The target is a DUF3168 domain-containing protein from Staphylococcus.

Target sequence: MQSAQFQLFNYIFKQVSALGVPVITMRDYHDDVPYPFVMIQSMTDDEHKATFDSYTGRPSATLHIWGLDDDRGAHDALYMQVHNILSDDIALDGYTLFNAQINTNVSDNDTTEQTLIHTTINVEYDAH

Starting nanobody, numbered sequentially along the chain like the target: DVQLVESGGGLVQPGGSLRLSCAYSGSISSLFIVDWYRQAPGKERELVAGIEINEGSGADSTNYADSVKGRFTISRDSAKNTVYLQMNSLKPEDTAVYYCNAFGMSRGKPAKYWGQGTQVTVSS

Co-folded model of the target and the binder:
């Protein structure tokens, strides 16, 4: 049985990939990744502080959505789809994640060539 | 205009210790990950240790290759814009050029940068 944190990463990767946009980890970033894309952050491979009889883990993830500002409605629609995925209770192998706490930040980032929309989504769950 | 400068490499006997530094400078507005990679002659570059920066909670996440767990420790000093790799109980198999790799925001967009590397040689 894999950790709740690792299962959450795989769940998010799979569900967001089904939306039809590139989904990558931070270490997989390269200059050729087309906009819009989703990047998954905040994955730890270290110990989770949960016990069999007191299960108190709080699995978490940070996602980044980068897009061009030429279709802000499409960016918002993608964000809403991702937000909906993260908001649901999640059944994992040996865990149930619930009570999603989601924080979102949106910024416009002017570059020398174009404006990017950058959405950061932080989510944290209770688990049992 | 991001620069990564590795230092602290050198020649050391088996069982010895070294502390590598990766100093980053320039137009980094947010830093997401700093990784140490190594490459021995004729081998592929491999991830050794990484630190993922968690700006919201203040707690960073670390990870290590199985071959170095318990011997190497990655840490960060944000006030000095430096990431460290403390390498203890060094073995001849650790001989390689060690590279710092940073991923973050630069000039409004995501960007990845490499240092030039520092040589570590473990030999009796």
């Amino acid at each position: 049985m894999q950790s709740a944190q690792f299962q959450l990463f795989n769940y998010i990767f799979k569900q967001v990939s089904a939306l039809g946009v590139p989904v990558i980890t931070m270490r997989d970033y390269h200059d050729d990744v087309p906009y819009p894309f989703v990047m998954i952050q905040s994955m730890t491979d270290d110990e989770h502080k949960a016990t069999f009889d007191s299960y108190t883990g709080r699995p978490s993830a940070t996602l980044h959505i980068w897009g061009l500002d030429d279709d802000r409605g499409a960016h918002d629609a993608l964000y809403m789809q991702v937000h909906n995925i993260l908001s649901d209770d999640i059944a994992l192998d040996g865990y149930t994640l619930f009570n999603a706490q989601i924080n979102t930040n949106v910024s416009d980032n002017d570059t020398t060539e174009q404006t990017l929309i950058h959405t950061t989504i932080n989510v944290e769950y209770d688990a049992h | 205009d991001v620069q990564l400068v590795e230092s602290g490499g050198g020649l050391v006997q088996p069982g010895g210790s070294l502390r590598l530094s990766c100093a980053y400078s320039g137009s980094i507005s947010s830093l997401f990950i700093v990784d140490w990679y190594r490459q021995a002659p004729g081998k592929e570059r491999e991830l050794v240790a990484g630190i993922e920066i968690n700006e919201g909670s203040g707690a960073d996440s670390t990870n290590y290759a199985d071959s170095v767990k318990g011997r190497f420790t990655i840490s960060r000093d944000s006030a000095k814009n430096t990431v460290y790799l403390q390498m203890n109980s060094l073995k001849p198999e650790d001989t390689a050029v060690y590279y710092c790799n940073a991923f973050g925001m630069s000039r409004g967009k995501p960007a990845k940068y490499w240092g030039q590397g520092t040589q570590v040689t473990v030999s009796s």

The structures and effects described here are all computed predictions, and none has been checked by experiment.

The first variant carries P110L in CDR3, where the proline packs against target Y29 and W66 and hydrogen-bonds to Y29 through its backbone. Predicted affinity is essentially unchanged, so the starting nanobody remains the template, the best design so far. Leucine keeps these contacts and reaches target F37 and L116, but gains may be offset by losses elsewhere, including the backbone hydrogen bond from binder G108 to target N109.

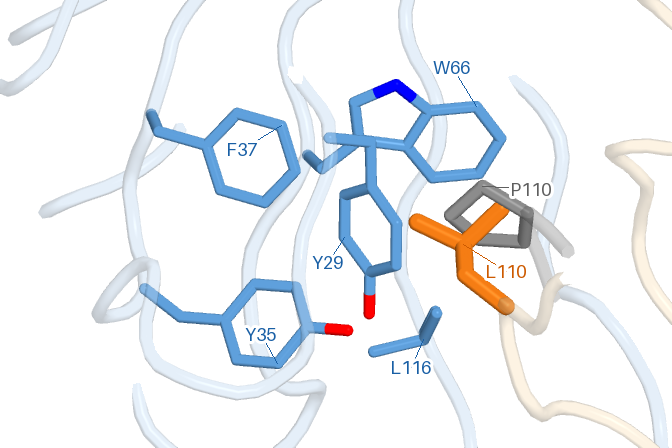
P110L beside target Y29, F37 and W66, with the old side chain in gray, the new one in orange and target residues in blue. Only one of the repeated predictions is pictured each time, with dashes for its possible hydrogen bonds; the text follows the consensus of the predictions, so the two can differ.

P110Y replaces the same proline with an aromatic residue. Predicted affinity rises, and this variant becomes the template. Tyrosine preserves the proline's contacts, adds packing against target F37 and M39, and hydrogen-bonds to W66. A ring with a polar tip probably suits this largely aromatic patch.

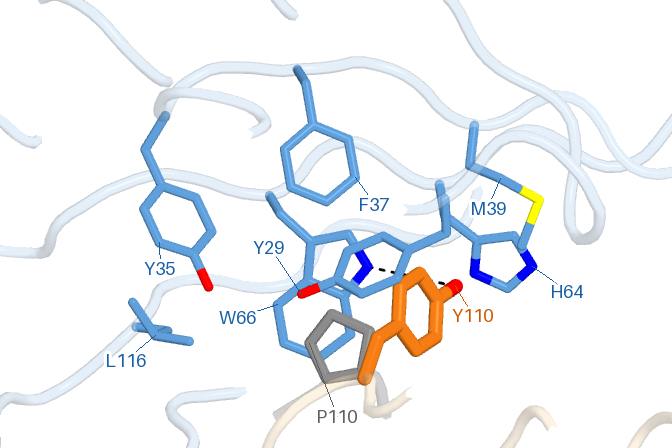
P110Y with target Y29, F37, M39 and W66.

In CDR1, I33L alters a residue lying against target M26 and R27. The result is a rise in predicted affinity, and L33 joins the template. Leucine touches the same residues, while binder E52 gains packing on target M26 and loses a salt bridge to R27. The contacts do not clearly explain the gain, though moving the branch point away from the backbone may improve the fit.

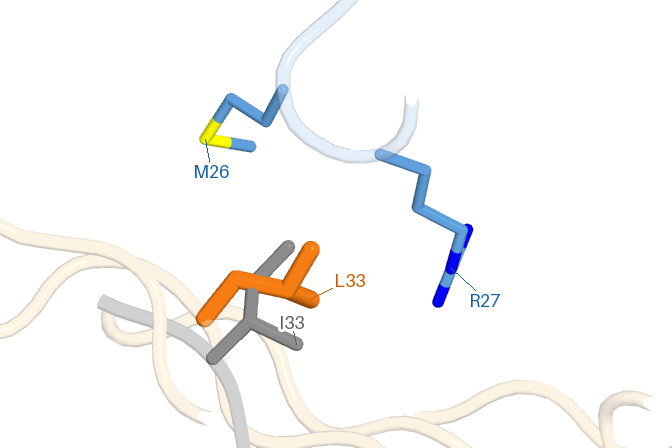
I33L beside target M26 and R27.

L33S puts a small polar residue in place of that leucine on target M26 and R27. Predicted affinity falls sharply, and the nanobody can no longer be placed reliably on the target. Serine presumably offers too little nonpolar surface to cover the methionine and the arginine's aliphatic stem.

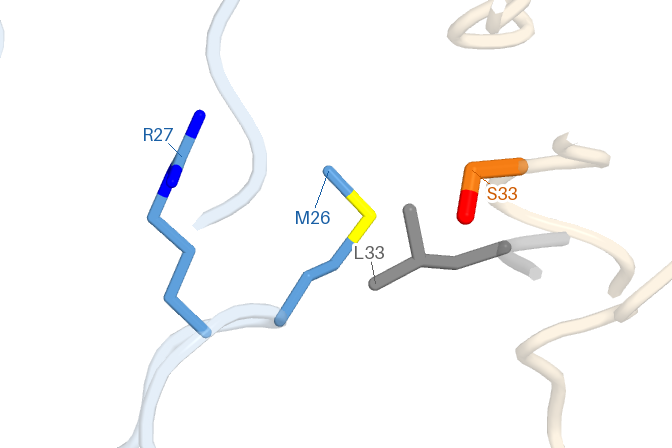
L33S with target M26 and R27.

K112F changes a CDR3 lysine that packs on target Y29 and hydrogen-bonds to the backbone of M26, R27 and Y29. A steep fall in predicted affinity follows. Phenylalanine rests against target R27 and Y29 but cannot donate those bonds, and binder N63, G108 and K109 also lose contacts. In this template, the ring's packing apparently fails to compensate.

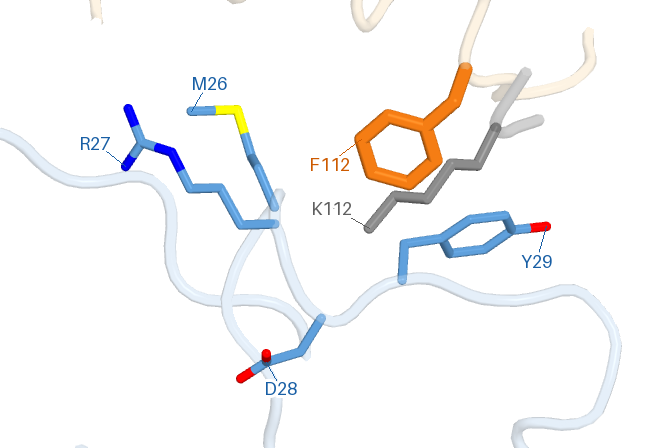
K112F beside target M26, R27, D28 and Y29.

M105L exchanges the CDR3 methionine that lies on target W66. Predicted affinity holds level, and the template keeps M105. Leucine packs on the same tryptophan, suggesting that either medium-sized nonpolar side chain serves here.

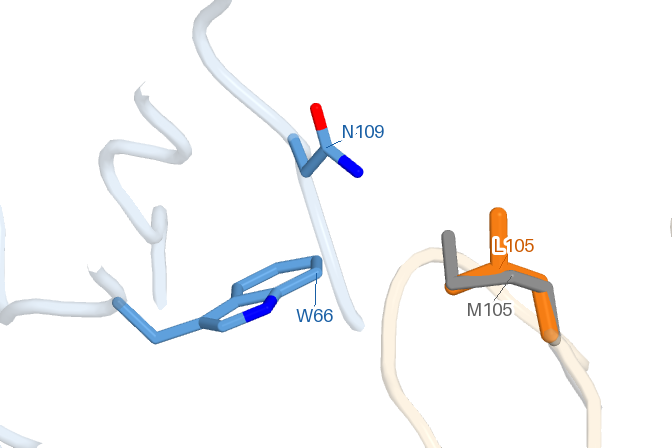
M105L with target W66 and N109.

Y110E substitutes an acid for the tyrosine set among target Y29, F37, M39 and W66. Predicted affinity drops steeply, and no dependable binding mode emerges. A carboxylate is costly to strip of water, and these aromatic and nonpolar neighbors probably offer little in return.

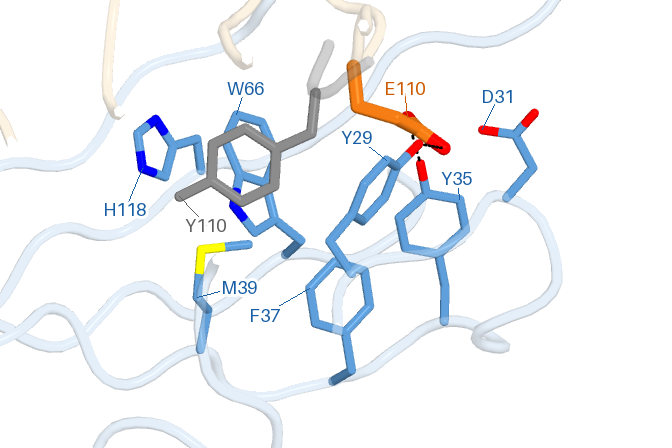
Y110E among target Y29, F37, M39 and W66.

The next variant combines F32D+L33R+G108D. In the template, F32 only grazes target M26, L33 packs on M26 and R27, and the G108 backbone hydrogen-bonds to target N109. Predicted affinity falls. The nanobody docks differently, with D32 against target M39 and H64 and bonded through its backbone to Q41, and R33 on M26. Binder D108 lies near the like-charged target E113. Repulsion may contribute, but the substitutions' effects cannot be separated.

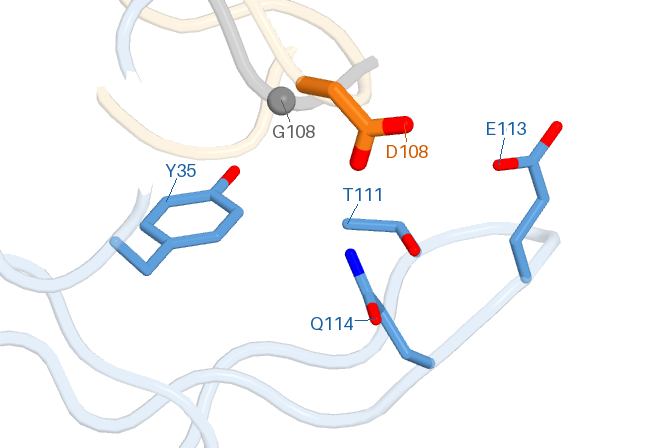
G108D near target Y35, T111, E113 and Q114, with the old binder superimposed on the new pose.

L33F enlarges the leucine that covers target M26 and R27. Predicted affinity falls a long way. Phenylalanine touches both residues, and binder E52 regains its salt bridge to R27, but binder D35 and L47 stop packing on that arginine and E52 leaves M26. The ring likely disturbs its neighbors, so this site appears to select for size and shape as well as nonpolar character.

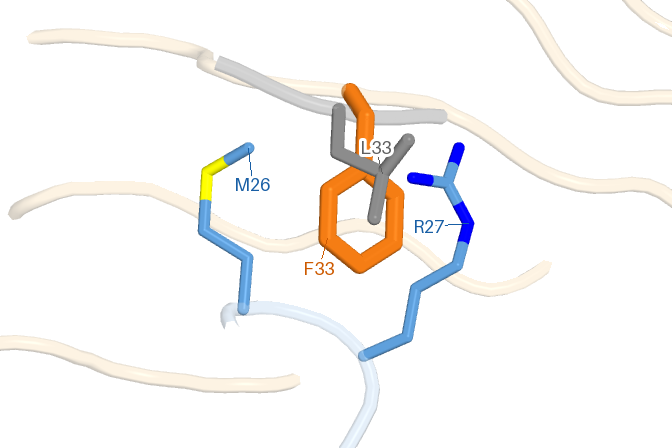
L33F against target M26 and R27.

Y110K places a basic residue where tyrosine meets target Y29, F37, M39 and W66. The fall in predicted affinity is large, and the modelled placement becomes uncertain. Taken with the glutamate result, this suggests that the patch accommodates neither sign of charge.

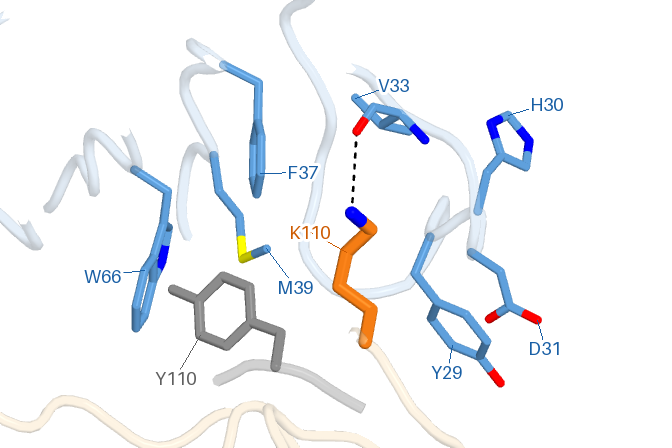
Y110K with target Y29, D31, F37, M39 and W66.

G56A+Y110L+K112F spans CDR2 and CDR3. Binder G56 has no persistent contact, Y110 occupies the aromatic patch around target W66, and K112 bonds to the target backbone at M26, R27 and Y29. Predicted affinity rises, and all three substitutions enter the template. In a shifted pose, A56 brushes target T62, T120 and N122, L110 packs on Y29 and W66, and F112 on R27 and Y29. Binder F32 gains packing against target M26, W66 and H118. Since K112F alone lowers predicted affinity, the gain seems to depend on the combination, perhaps through this broader nonpolar contact.

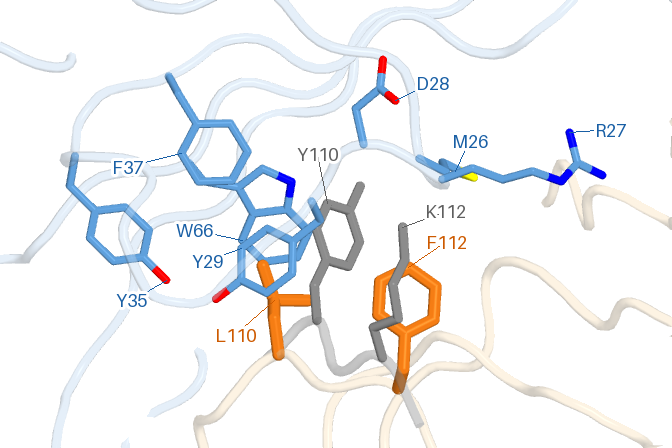
Y110L and K112F with target R27, Y29, F37 and W66.

In L33I+G50K+S57N, the original leucine packs on target M26 and R27, the glycine lightly touches R27, and the serine skims T62 and N122. Predicted affinity declines. The pose shifts, and N57 hydrogen-bonds to target N122, but I33 keeps only M26 and K50 finds no steady partner. Binder L47 also leaves target R27, and E52 loses its bond to the target S42 backbone. These losses may outweigh the gains, though no single substitution can be held responsible.

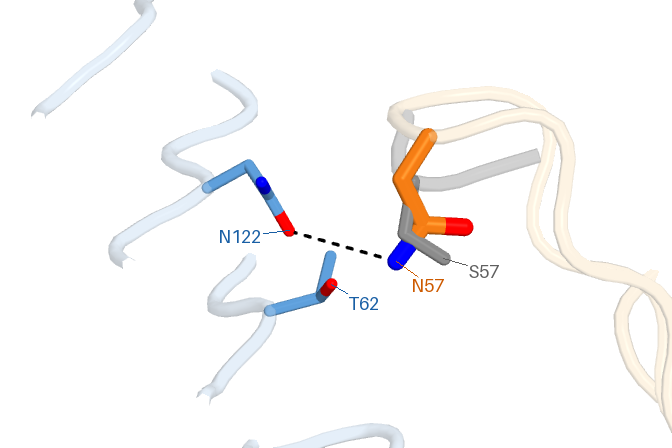
S57N beside target T62 and N122.

L110Y returns tyrosine to the position where leucine now packs on target Y29 and W66. Predicted affinity falls markedly. Tyrosine again reaches target M39 and hydrogen-bonds to W66, but binder F32 loses W66 and H118, and N54 loses its packing on target T62. Both variants that pair Y110 with F112 fare poorly, which suggests that the smaller leucine permits the fit that goes with F112 and lets F32 approach the target.

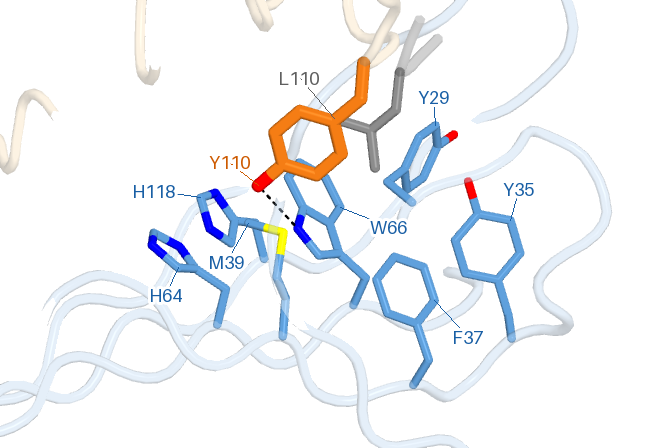
L110Y with target Y29, M39, W66 and H118.

N54Y alters a CDR2 asparagine that packs on target Q41 and T62 and hydrogen-bonds to T62. There is a large fall in predicted affinity. Tyrosine adds packing on target M43 and bonds to the backbone of S42 and M43, but gives up the bond to T62. Farther away, binder F32 parts from target M26 and binder N63 from R27. Accommodating the ring may unsettle the rest of the interface.

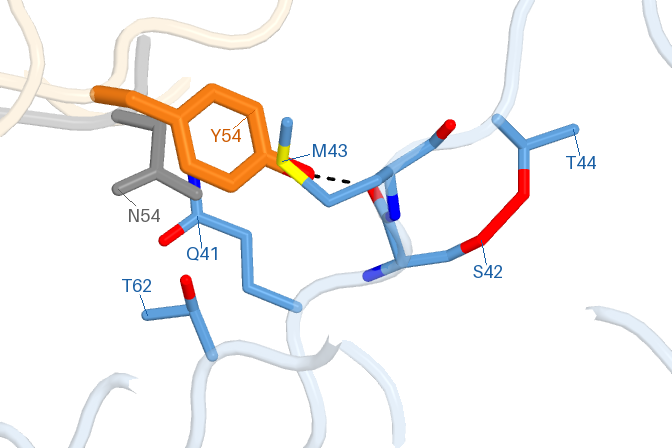
N54Y beside target Q41, S42, M43 and T62.

L33F+G108Y+F112M replaces the leucine on target M26 and R27, a glycine lightly touching N109, T111, Q114 and L116, and the phenylalanine on R27 and Y29. Predicted affinity falls steeply. F33 retains the leucine's partners and Y108 packs on target T112, but M112 touches only R27, from which binder L47 and N63 withdraw. L33F has a similar cost alone in an earlier template and may contribute here, although the shares are unresolved.

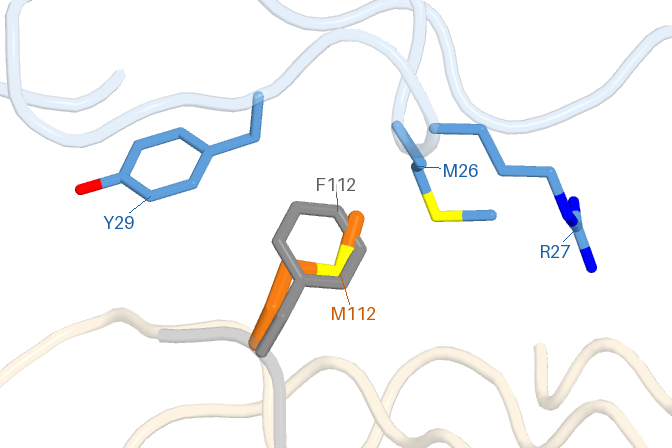
F112M with target M26, R27 and Y29.

N54R puts a long, charged side chain in place of the asparagine on target Q41 and T62. Predicted affinity falls, though less than with tyrosine. Arginine keeps a hydrogen bond to T62 and adds another to the target S42 backbone, but no longer packs on T62. Both replacements suggest that a compact polar residue fits better than a larger one, even when the larger one forms new bonds.

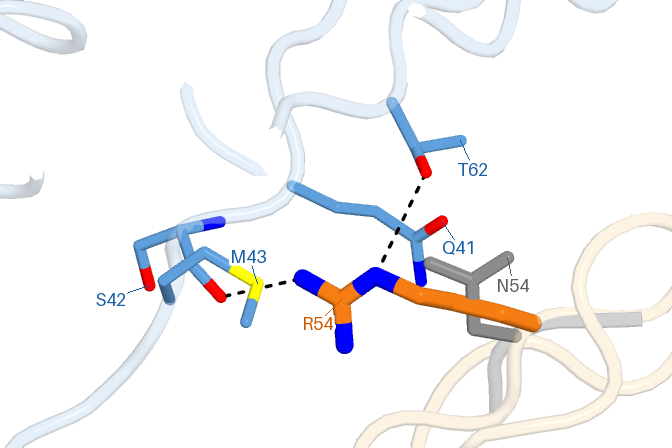
N54R with target Q41, S42, M43 and T62.

D35Y replaces the CDR1 aspartate that forms a salt bridge with target R27. Predicted affinity drops sharply. Tyrosine packs on the arginine but cannot balance its charge, while binder L33 and L47 lose contact with it and E52 loses a hydrogen bond to target S42. The aspartate probably holds R27 where the surrounding binder residues can pack against it.

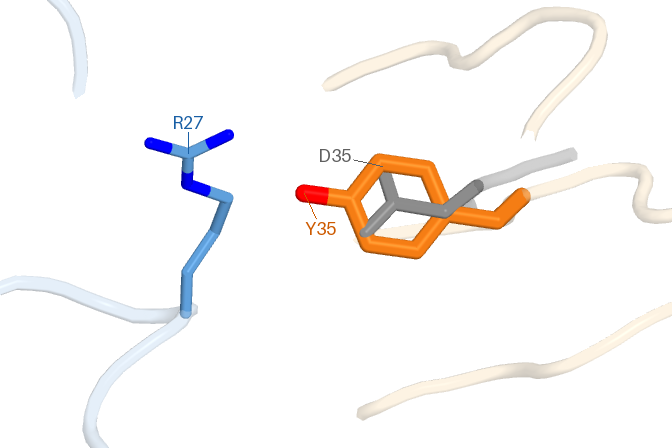
D35Y beside target R27.

The best design overall is the template carrying I33L+G56A+P110L+K112F relative to the start. Its predicted affinity is far above that of the starting nanobody, and its interface is modelled with confidence.

Final sequence: DVQLVESGGGLVQPGGSLRLSCAYSGSISSLFLVDWYRQAPGKERELVAGIEINEASGADSTNYADSVKGRFTISRDSAKNTVYLQMNSLKPEDTAVYYCNAFGMSRGKLAFYWGQGTQVTVSS

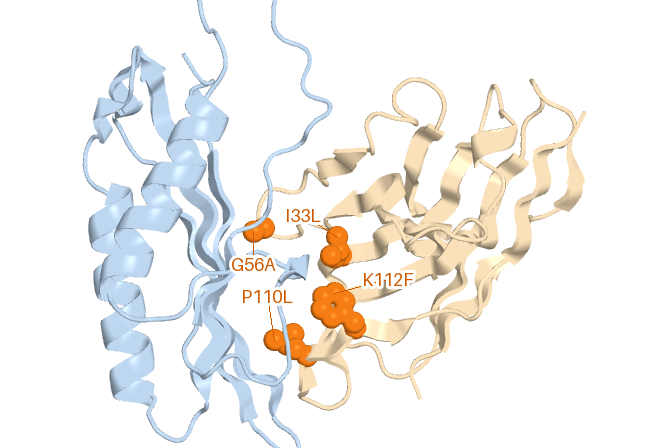
The final complex, with the target in pale blue, the binder in pale orange and side chains that differ from the start as orange spheres.

The predictions favor a binder that closely surrounds target M26 and R27. Binder D35 supplies the arginine's counter-charge, L47 packs against it and N63 hydrogen-bonds to it. Position 33 covers both target residues and does best with leucine, less well with isoleucine, and poorly with serine or phenylalanine.

The target surface formed by Y29, M39, W66 and H118 favors nonpolar partners, supplied by binder F32, F103, methionine or leucine at 105, and an uncharged residue at 110. Binder positions 110 and 112 are best chosen together: tyrosine suits 110 alongside K112, whereas leucine suits it alongside F112 in the best design, which also carries A56.

Along target Q41, S42 and T62, the favored design makes hydrogen bonds through binder E52, the I53 backbone and a compact N54. The predictions argue against bulk at binder positions 33 and 54, loss of the acid at 35, charge of either sign at 110, and the pairing of Y110 with F112.